A minibinder and its variants against the UPF0235 protein EOO59_01235

The starting design is a 93-residue helical minibinder that lays its first and fourth helices across strands and neighboring loops of its target, the UPF0235 protein EOO59_01235 from Cytophagales. All structures and effects on binding here are computed estimates, presumably reasonable but never measured.

Target sequence: MTLHLHAKPNARRNQLLPGPDGRWTVRLAAPPQAGQANAELLAFLAGVFGVPKRDVQLLSGHAAPFKKVEIRGLSDEAGTQLLARYGP

Starting design: SPAPGEMTEDERDLVDDILGALPPDDRRPVRRLAEEIARRPADALRTFRRLRRIFEAAIRRKAAAGASEQTLDDVRFALEFMRAFAVHVYRNQ

A model of the two together, with the target as the first chain:
């Protein structure tokens, strides 16, 4: 499954929140520099989806706030069900 | 909630980050159009088409200047979130 995220670093804690039109906002308790926010993002999403870190891959947005992330080892149905916990 | 015609803090943060994907000269015109989307929700999709043309021109200029596919994708993805903002505003008026 693939997620389209607006990443907001320097947050107090990690949060996954709904964004506009089926997109997601992720707040990250990490600074944006030196790949720290990216590493925190992948680790956080691995925990959210219950998959190993190696199954969470940043597809685009390495140096940008808009991230595309692939979650492997999970059906789209299972992923959608987990995301429903964080929806409106 | 903010008053009608105002962006929320999260919407302002989103727009600020979208602007960061654009060349400096495009940022003020795009900000004005994003603010117009919030002020005139019924026109949001029409106003978005004007924004889209600015993004497409920026992508063409960056491509002509030899920008990497990763750089071009960052602008394309910022445009995707700009569309999502406009659609959200239009649907929730």
């Amino acid at each position: 499954m693939t997620l389209h995220l607006h990443a907001k670093p320097n947050a107090r804690r990690n949060q996954l929140l709904p964004g506009p039109d089926g997109r997601w906002t992720v707040r990250l308790a990490a600074p944006p520099q030196a790949g720290q926010a990216n590493a925190e993002l992948l680790a956080f999403l691995a925990g959210v989806f219950g998959v190993p870190k190696r199954d969470v891959q940043l597809l685009s947005g390495h140096a940008a706030p808009f991230k595309k992330v692939e979650i492997r080892g999970l059906s789209d149905e299972a992923g959608t069900q987990l995301l429903a916990r964080y929806g409106p | 909630s903010p008053a009608p015609g105002e962006m929320t803090e999260d919407e302002r943060d989103l727009v600020d980050d979208i602007l960061g994907a654009l060349p400096p000269d495009d940022r003020r015109p795009v900000r004005r159009l994003a603010e117009e989307i919030a002020r005139r929700p019924a026109d949001a999709l029409r106003t978005f088409r004007r924004l889209r043309r600015i993004f497409e021109a920026a992508i063409r200029r960056k491509a002509a200047a030899g920008a990497s596919e990763q750089t071009l994708d960052d602008v394309r993805f910022a445009l995707e979130f700009m569309r999502a903002f406009a659609v959200h505003v239009y649907r929730n008026q």

Binder residues L14, D17, I18, F77, A78 and F81 gather around the target's F66. To one side, the binder's D10 and D13 form salt bridges with target K8. To the other, helix 4 runs past target R23, P20 and D21, pairing its own E80 with R23 and R91 with D21.

Every mutation is in the binder. Each design is built from the best design so far and compared with it, and its mutations carry forward only if it comes out ahead.

What happens with I18R, which replaces a helix 1 isoleucine resting against target F66?

Prediction: The design underperforms the start by a wide margin in silico, and no reliable binding arrangement emerges. A long, charged arginine is probably a poor substitute for a compact hydrocarbon beside an aromatic ring.

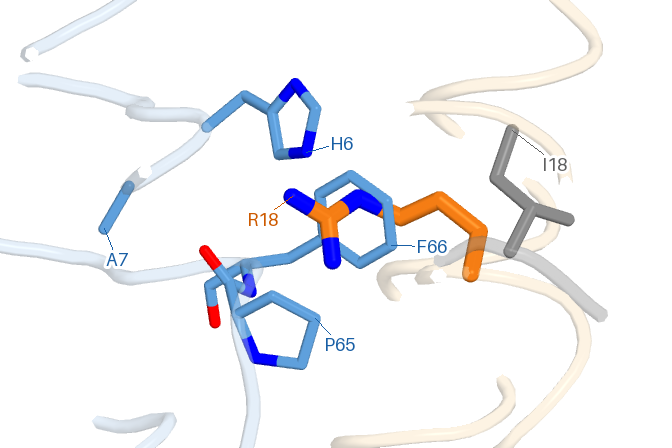
I18R overlaid on the earlier pose, with the old side chain in gray, the new one in orange, and target H6, A7, P65 and F66 in blue. Dashes in these pictures mark polar contacts in a single prediction; the text counts only contacts that most of the models share.

How do D17M and F77E fare together? Binder D17 hydrogen-bonds to target H6 and touches P65 and F66, while binder F77 lies against target F66, K67 and K68.

Prediction: Predicted affinity is far lower, and the binder's placement is uncertain. Methionine gives up the carboxylate that meets H6, and glutamate puts charge beside F66. Either or both could be responsible.

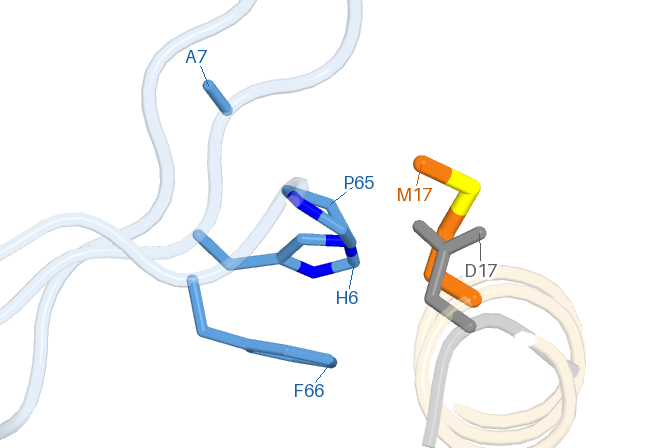
D17M beside target H6, A7, P65 and F66.

What about A84Q with V87I, where helix 4 meets the target's P20 through the alanine and D21 through the valine?

Prediction: This design is predicted to bind much more weakly, with no dependable docking. Both side chains grow, so crowding is plausible, though their effects cannot be separated.

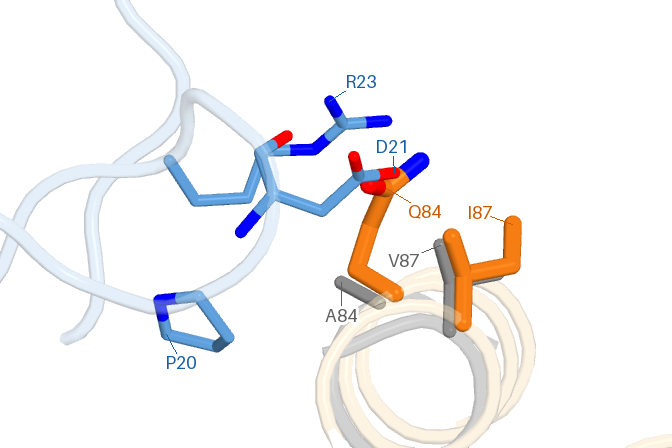
A84Q and V87I overlaid on the earlier pose, near target P20, D21 and R23.

Does D10E, which lengthens a helix 1 acid paired with target K8 and R27, make a difference?

Prediction: Predicted affinity is about the same, so D10 stays. The glutamate keeps the salt bridge to R27 and loses the one to K8. That loss may matter little because binder D13 also pairs with K8 in the starting design.

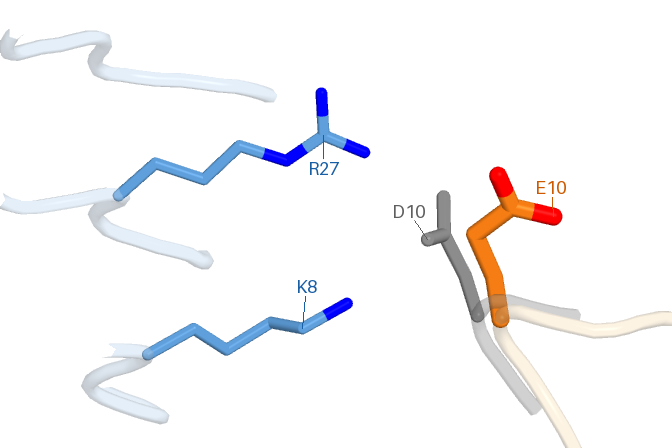
D10E with target K8 and R27.

What follows from A78Y, at a helix 4 alanine that faces target F66?

Prediction: The variant underperforms badly in silico and finds no clear seat on the target. Alanine's methyl group probably lets the helix approach F66 closely, leaving no room for a tyrosine ring.

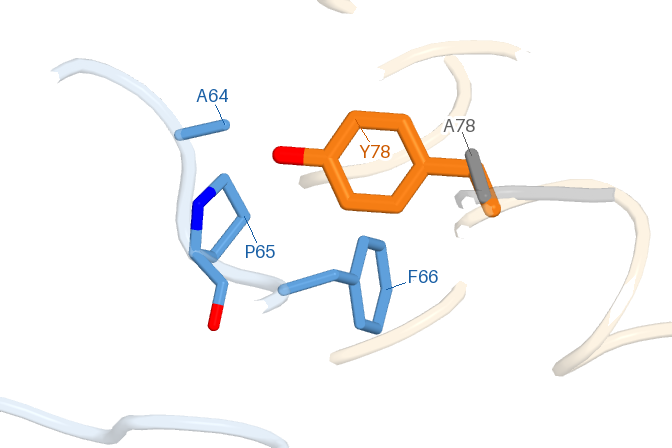
A78Y superimposed on the earlier pose, by target A64, P65 and F66.

How does F85V do, given that this helix 4 phenylalanine only grazes target P20?

Prediction: Predicted affinity is lower. Valine brushes P20 just as lightly, so the target contacts do not explain the drop. The larger ring may help support the binder's own fold.

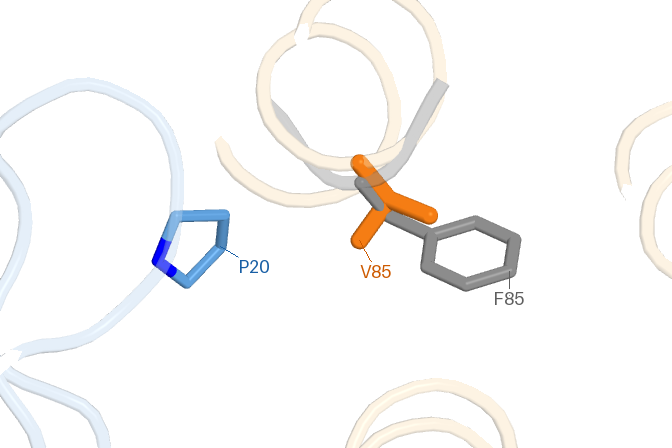
F85V next to target P20.

What is the effect of F81H? This phenylalanine reaches from helix 4 across the target's H4, L5, H6, R23 and F66.

Prediction: Binding is predicted to be far weaker, and the complex is poorly defined. Histidine is also a flat ring, but it is smaller and more polar, which suggests that this broad patch needs the nonpolar face of phenylalanine.

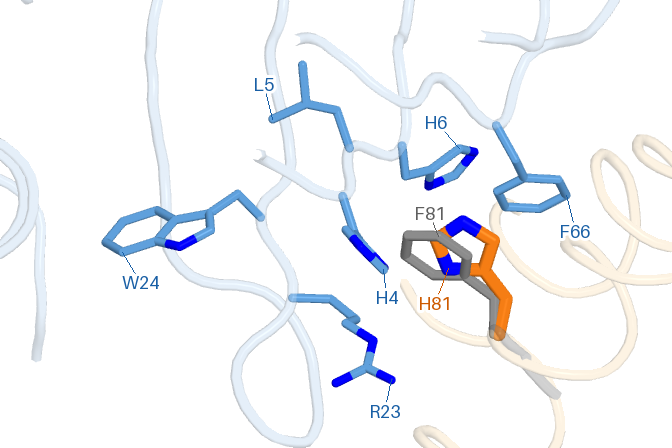
F81H overlaid on the earlier pose, among target H4, L5, H6, R23, W24 and F66.

And H88G, which removes a helix 4 side chain that leans on target P20?

Prediction: It outperforms the start in silico and becomes the best design so far, so later designs carry G88. Glycine makes no lasting contact with the target, and thus no new interaction at this position accounts for the gain. Perhaps the histidine fits awkwardly against P20, and its removal lets the helix settle.

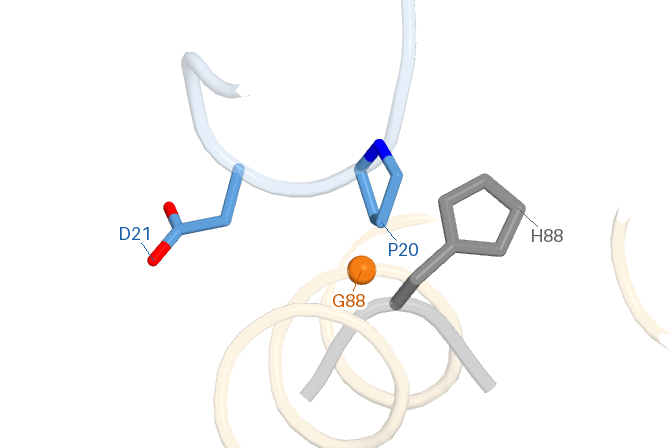
H88G near target P20 and D21.

What does D17E do on its own? It adds a methylene to the aspartate that hydrogen-bonds to target H6 and sits against P65 and F66.

Prediction: Predicted affinity falls far below that of the best design so far, with no trustworthy pose. Since the charge is unchanged, the likely issue is reach: aspartate seems to place its carboxylate at H6 without crowding the neighbors.

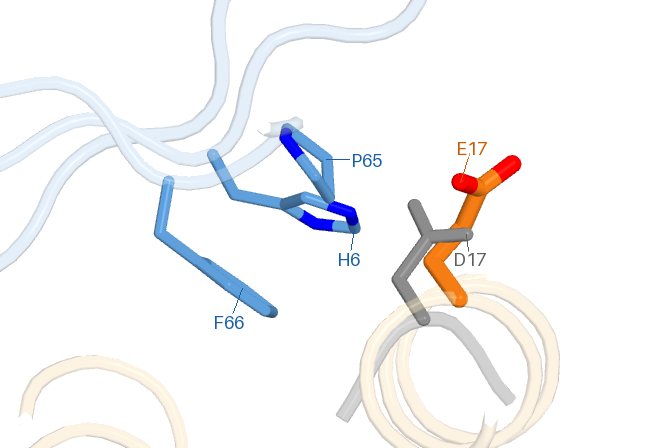
D17E set on the earlier pose, with target H6, P65 and F66.

Does L51I matter, at a helix 3 leucine with no regular contact with the target?

Prediction: The two designs are about level in silico, and L51 is retained. Isoleucine also stays clear of the target, and the fold presumably accepts either of these similar side chains.

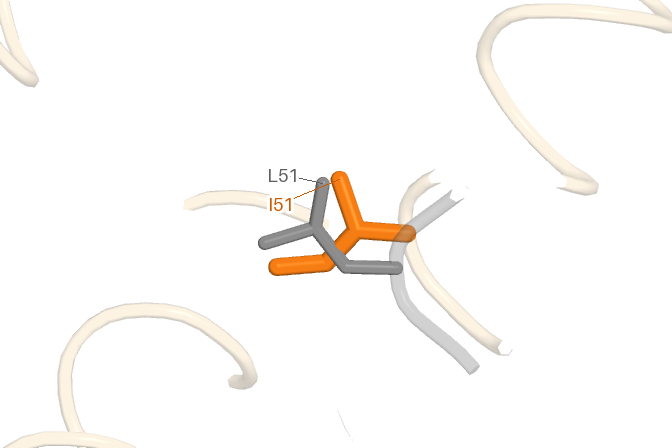
L51I, with no target residue close enough to be drawn.

What if A78F accompanies F81H? Both original residues touch target F66, and F81 also covers target H4, L5, H6 and R23.

Prediction: The pair is predicted to bind much more weakly, and its position on the target is unresolved. F81H already has such an effect alone. A ring at position 78 evidently does not compensate, although its own cost is not isolated.

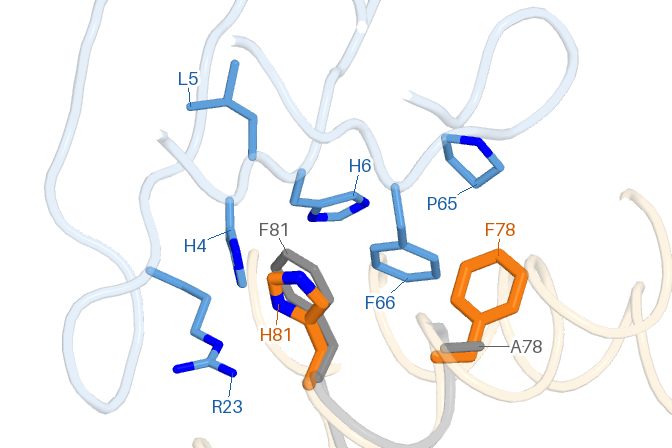
A78F and F81H overlaid on the earlier pose, near target H4, H6, R23 and F66.

How does D17F combine with A84T? The aspartate meets target H6, P65 and F66, and in the best design so far the alanine touches target R23 as well as P20.

Prediction: The combination greatly underperforms in silico, without a settled binding mode. Phenylalanine cannot supply the hydrogen bond to H6, and branched threonine may be too wide for the alanine's place. Either could drive the loss.

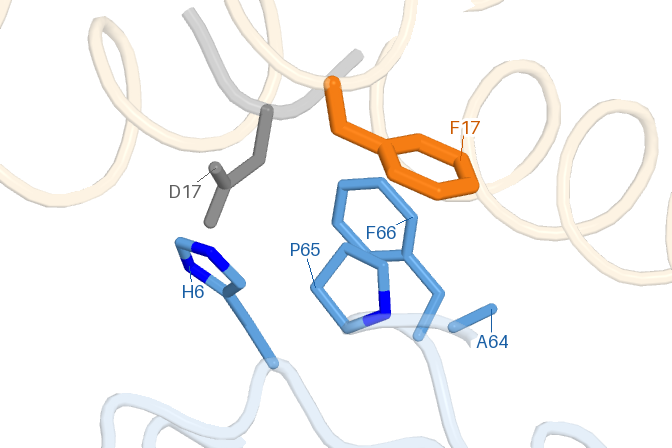
D17F superimposed on the earlier pose, beside target H6, A64, P65 and F66.

What about A84L alone, at that same alanine against target P20 and R23?

Prediction: Predicted affinity is much lower, and no convincing complex forms. Leucine is nonpolar and comfortable in helices, so size is the likeliest cause. A tight space here would also fit the results for the pairs containing A84Q and A84T.

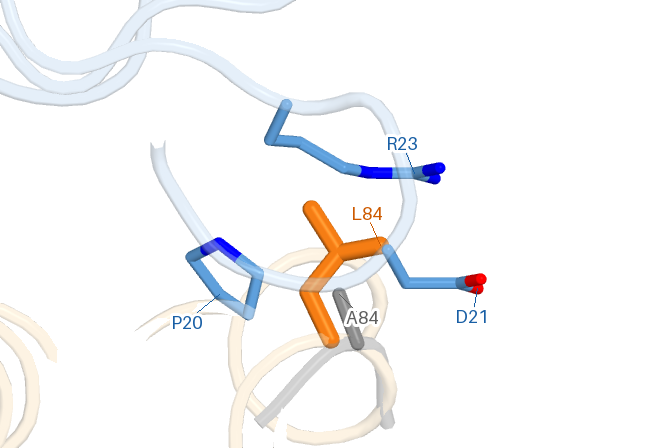
A84L set on the earlier pose, by target P20, D21 and R23.

Where do D17L and F85L lead? One replaces the hydrogen-bonding partner of target H6, the other a ring in faint contact with target P20.

Prediction: Modelled binding is far weaker, and the docking is uncertain. Leucine resembles aspartate in shape, but its side chain cannot hydrogen-bond. Both positions are sensitive to single mutations, so both may contribute.

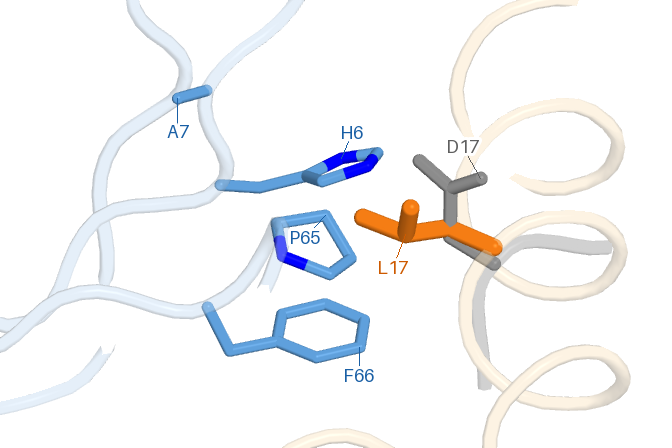
D17L overlaid on the earlier pose, with target H6, A7, P65 and F66.

How does F77W compare? In the best design so far, this phenylalanine nestles among target H4, F66, K67 and K68.

Prediction: It underperforms heavily in silico and cannot be placed with confidence. Tryptophan preserves aromatic character, so its larger double ring probably exceeds the room available along these strands.

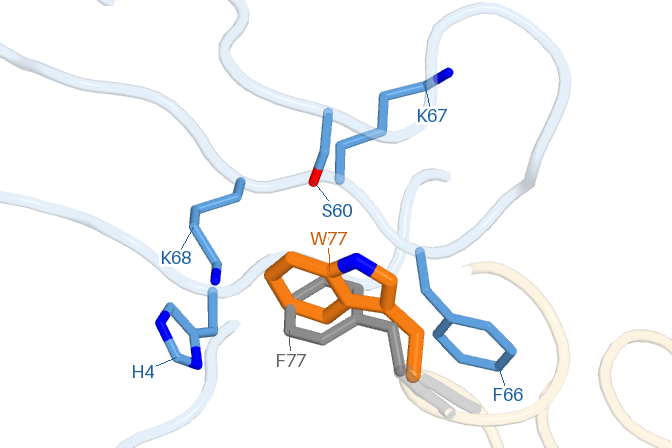
F77W superimposed on the earlier pose, among target H4, S60, F66, K67 and K68.

What comes of D17A with V87R? The aspartate contacts target H6, P65 and F66, and the valine rests on target D21.

Prediction: Predicted affinity drops sharply, leaving no well-defined pose. Arginine could in principle pair with D21, but no net benefit appears. Losing the hydrogen bond to H6 is a plausible cause, though V87R is not tested alone.

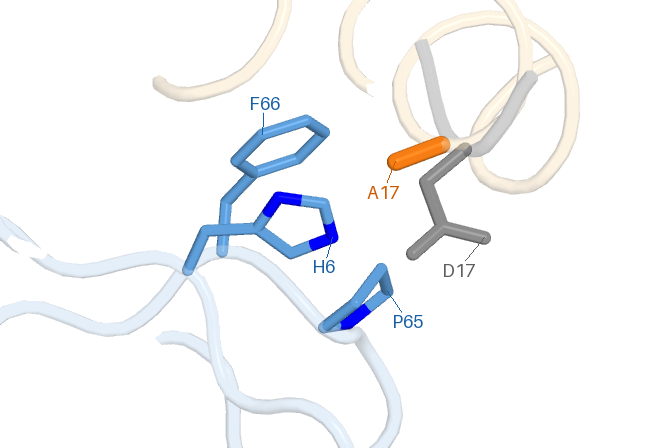
D17A near target H6, P65 and F66.

What happens when D74F and F77D trade an acid and a ring along helix 4? Binder D74 touches target A64, and F77 lies against target H4, F66, K67 and K68.

Prediction: The design is predicted to bind far more weakly, and in a different pose. F74 now meets target H6, P20, R23 and F66, while D77 hydrogen-bonds to H6, touches F66 and forms a salt bridge with K8. These contacts belong to a rearranged interface that apparently cannot replace the original packing.

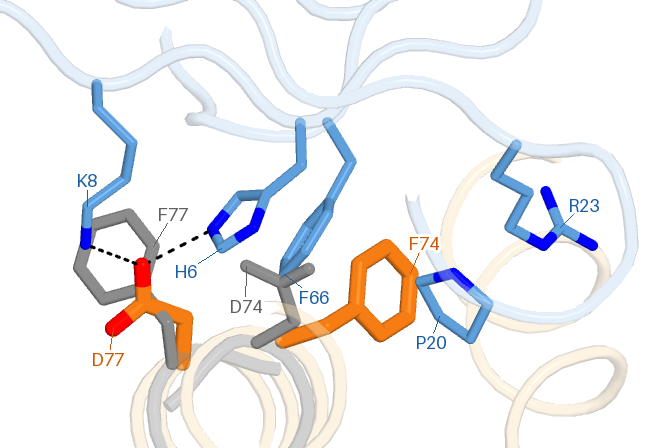
D74F and F77D with the old binder laid onto the new pose, near target H6, K8, P20, R23 and F66.

What about F77L with E80D? The phenylalanine contacts target H4, F66, K67 and K68, and the glutamate, a helical turn away, forms a salt bridge with target R23.

Prediction: Predicted affinity is higher, making this the best design so far, and both mutations join H88G. L77 touches the same target residues as the ring it replaces. D80 keeps the salt bridge and hydrogen-bonds to target H4, as E80 does in the starting design but not after H88G. Smaller side chains of similar chemistry may fit more snugly, but neither mutation can be credited alone.

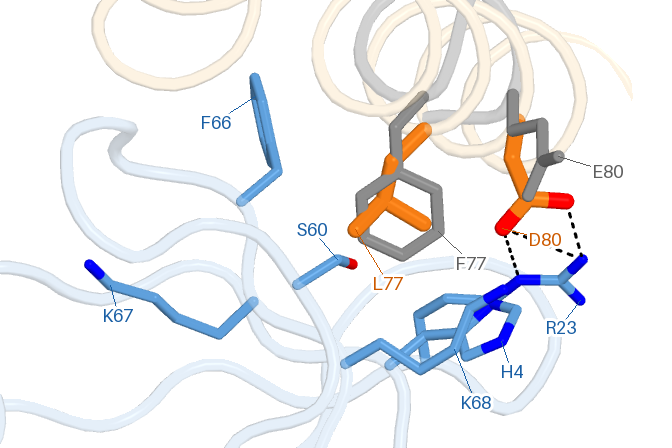
F77L and E80D with target H4, R23, F66, K67 and K68.

How does L14G fare, removing a helix 1 side chain that lies against target H6, P20 and F66?

Prediction: It underperforms by a large margin in silico, with no reliable placement, so L14 stays. Glycine probably leaves a gap in the nonpolar center of the interface and may also loosen the helix.

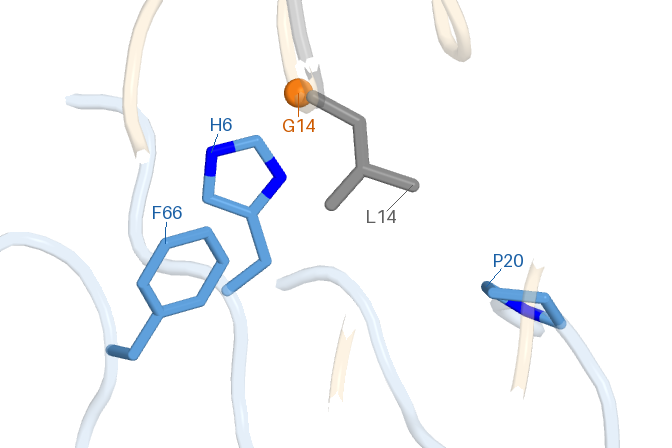
L14G overlaid on the earlier pose, by target H6, P20 and F66.

The best design overall carries F77L, E80D and H88G. It far outperforms the start in silico, and its interface is predicted with confidence.

Final design: SPAPGEMTEDERDLVDDILGALPPDDRRPVRRLAEEIARRPADALRTFRRLRRIFEAAIRRKAAAGASEQTLDDVRLALDFMRAFAVGVYRNQ

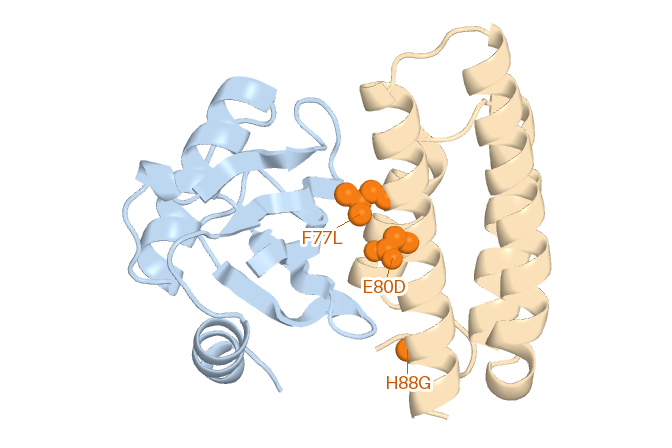
The final complex, with the target in pale blue, the binder in pale orange, and the side chains that differ from the start as orange spheres.

The predictions favor a binder that surrounds target F66 and covers nearby H4 and H6 with closely fitted nonpolar side chains: L14, I18, L77, A78 and F81. At position 17 they favor aspartate, hydrogen-bonded to target H6, and even glutamate is a poor replacement. Positions 78 and 84 do best as alanine, position 88 prefers glycine to histidine, and position 85 prefers phenylalanine to valine despite its marginal contact.

Around this center, the favored design matches charges: binder D10 and D13 with target K8, D10 also with R27, D80 with R23, and R91 with D21. Position 10 accepts either acid, while D80 is supported only in combination with L77. The changes to avoid, by these predictions, are extra bulk at 77, 78 or 84, charged or more polar residues in place of the nonpolar ones around F66, and loss of the side chain at 14.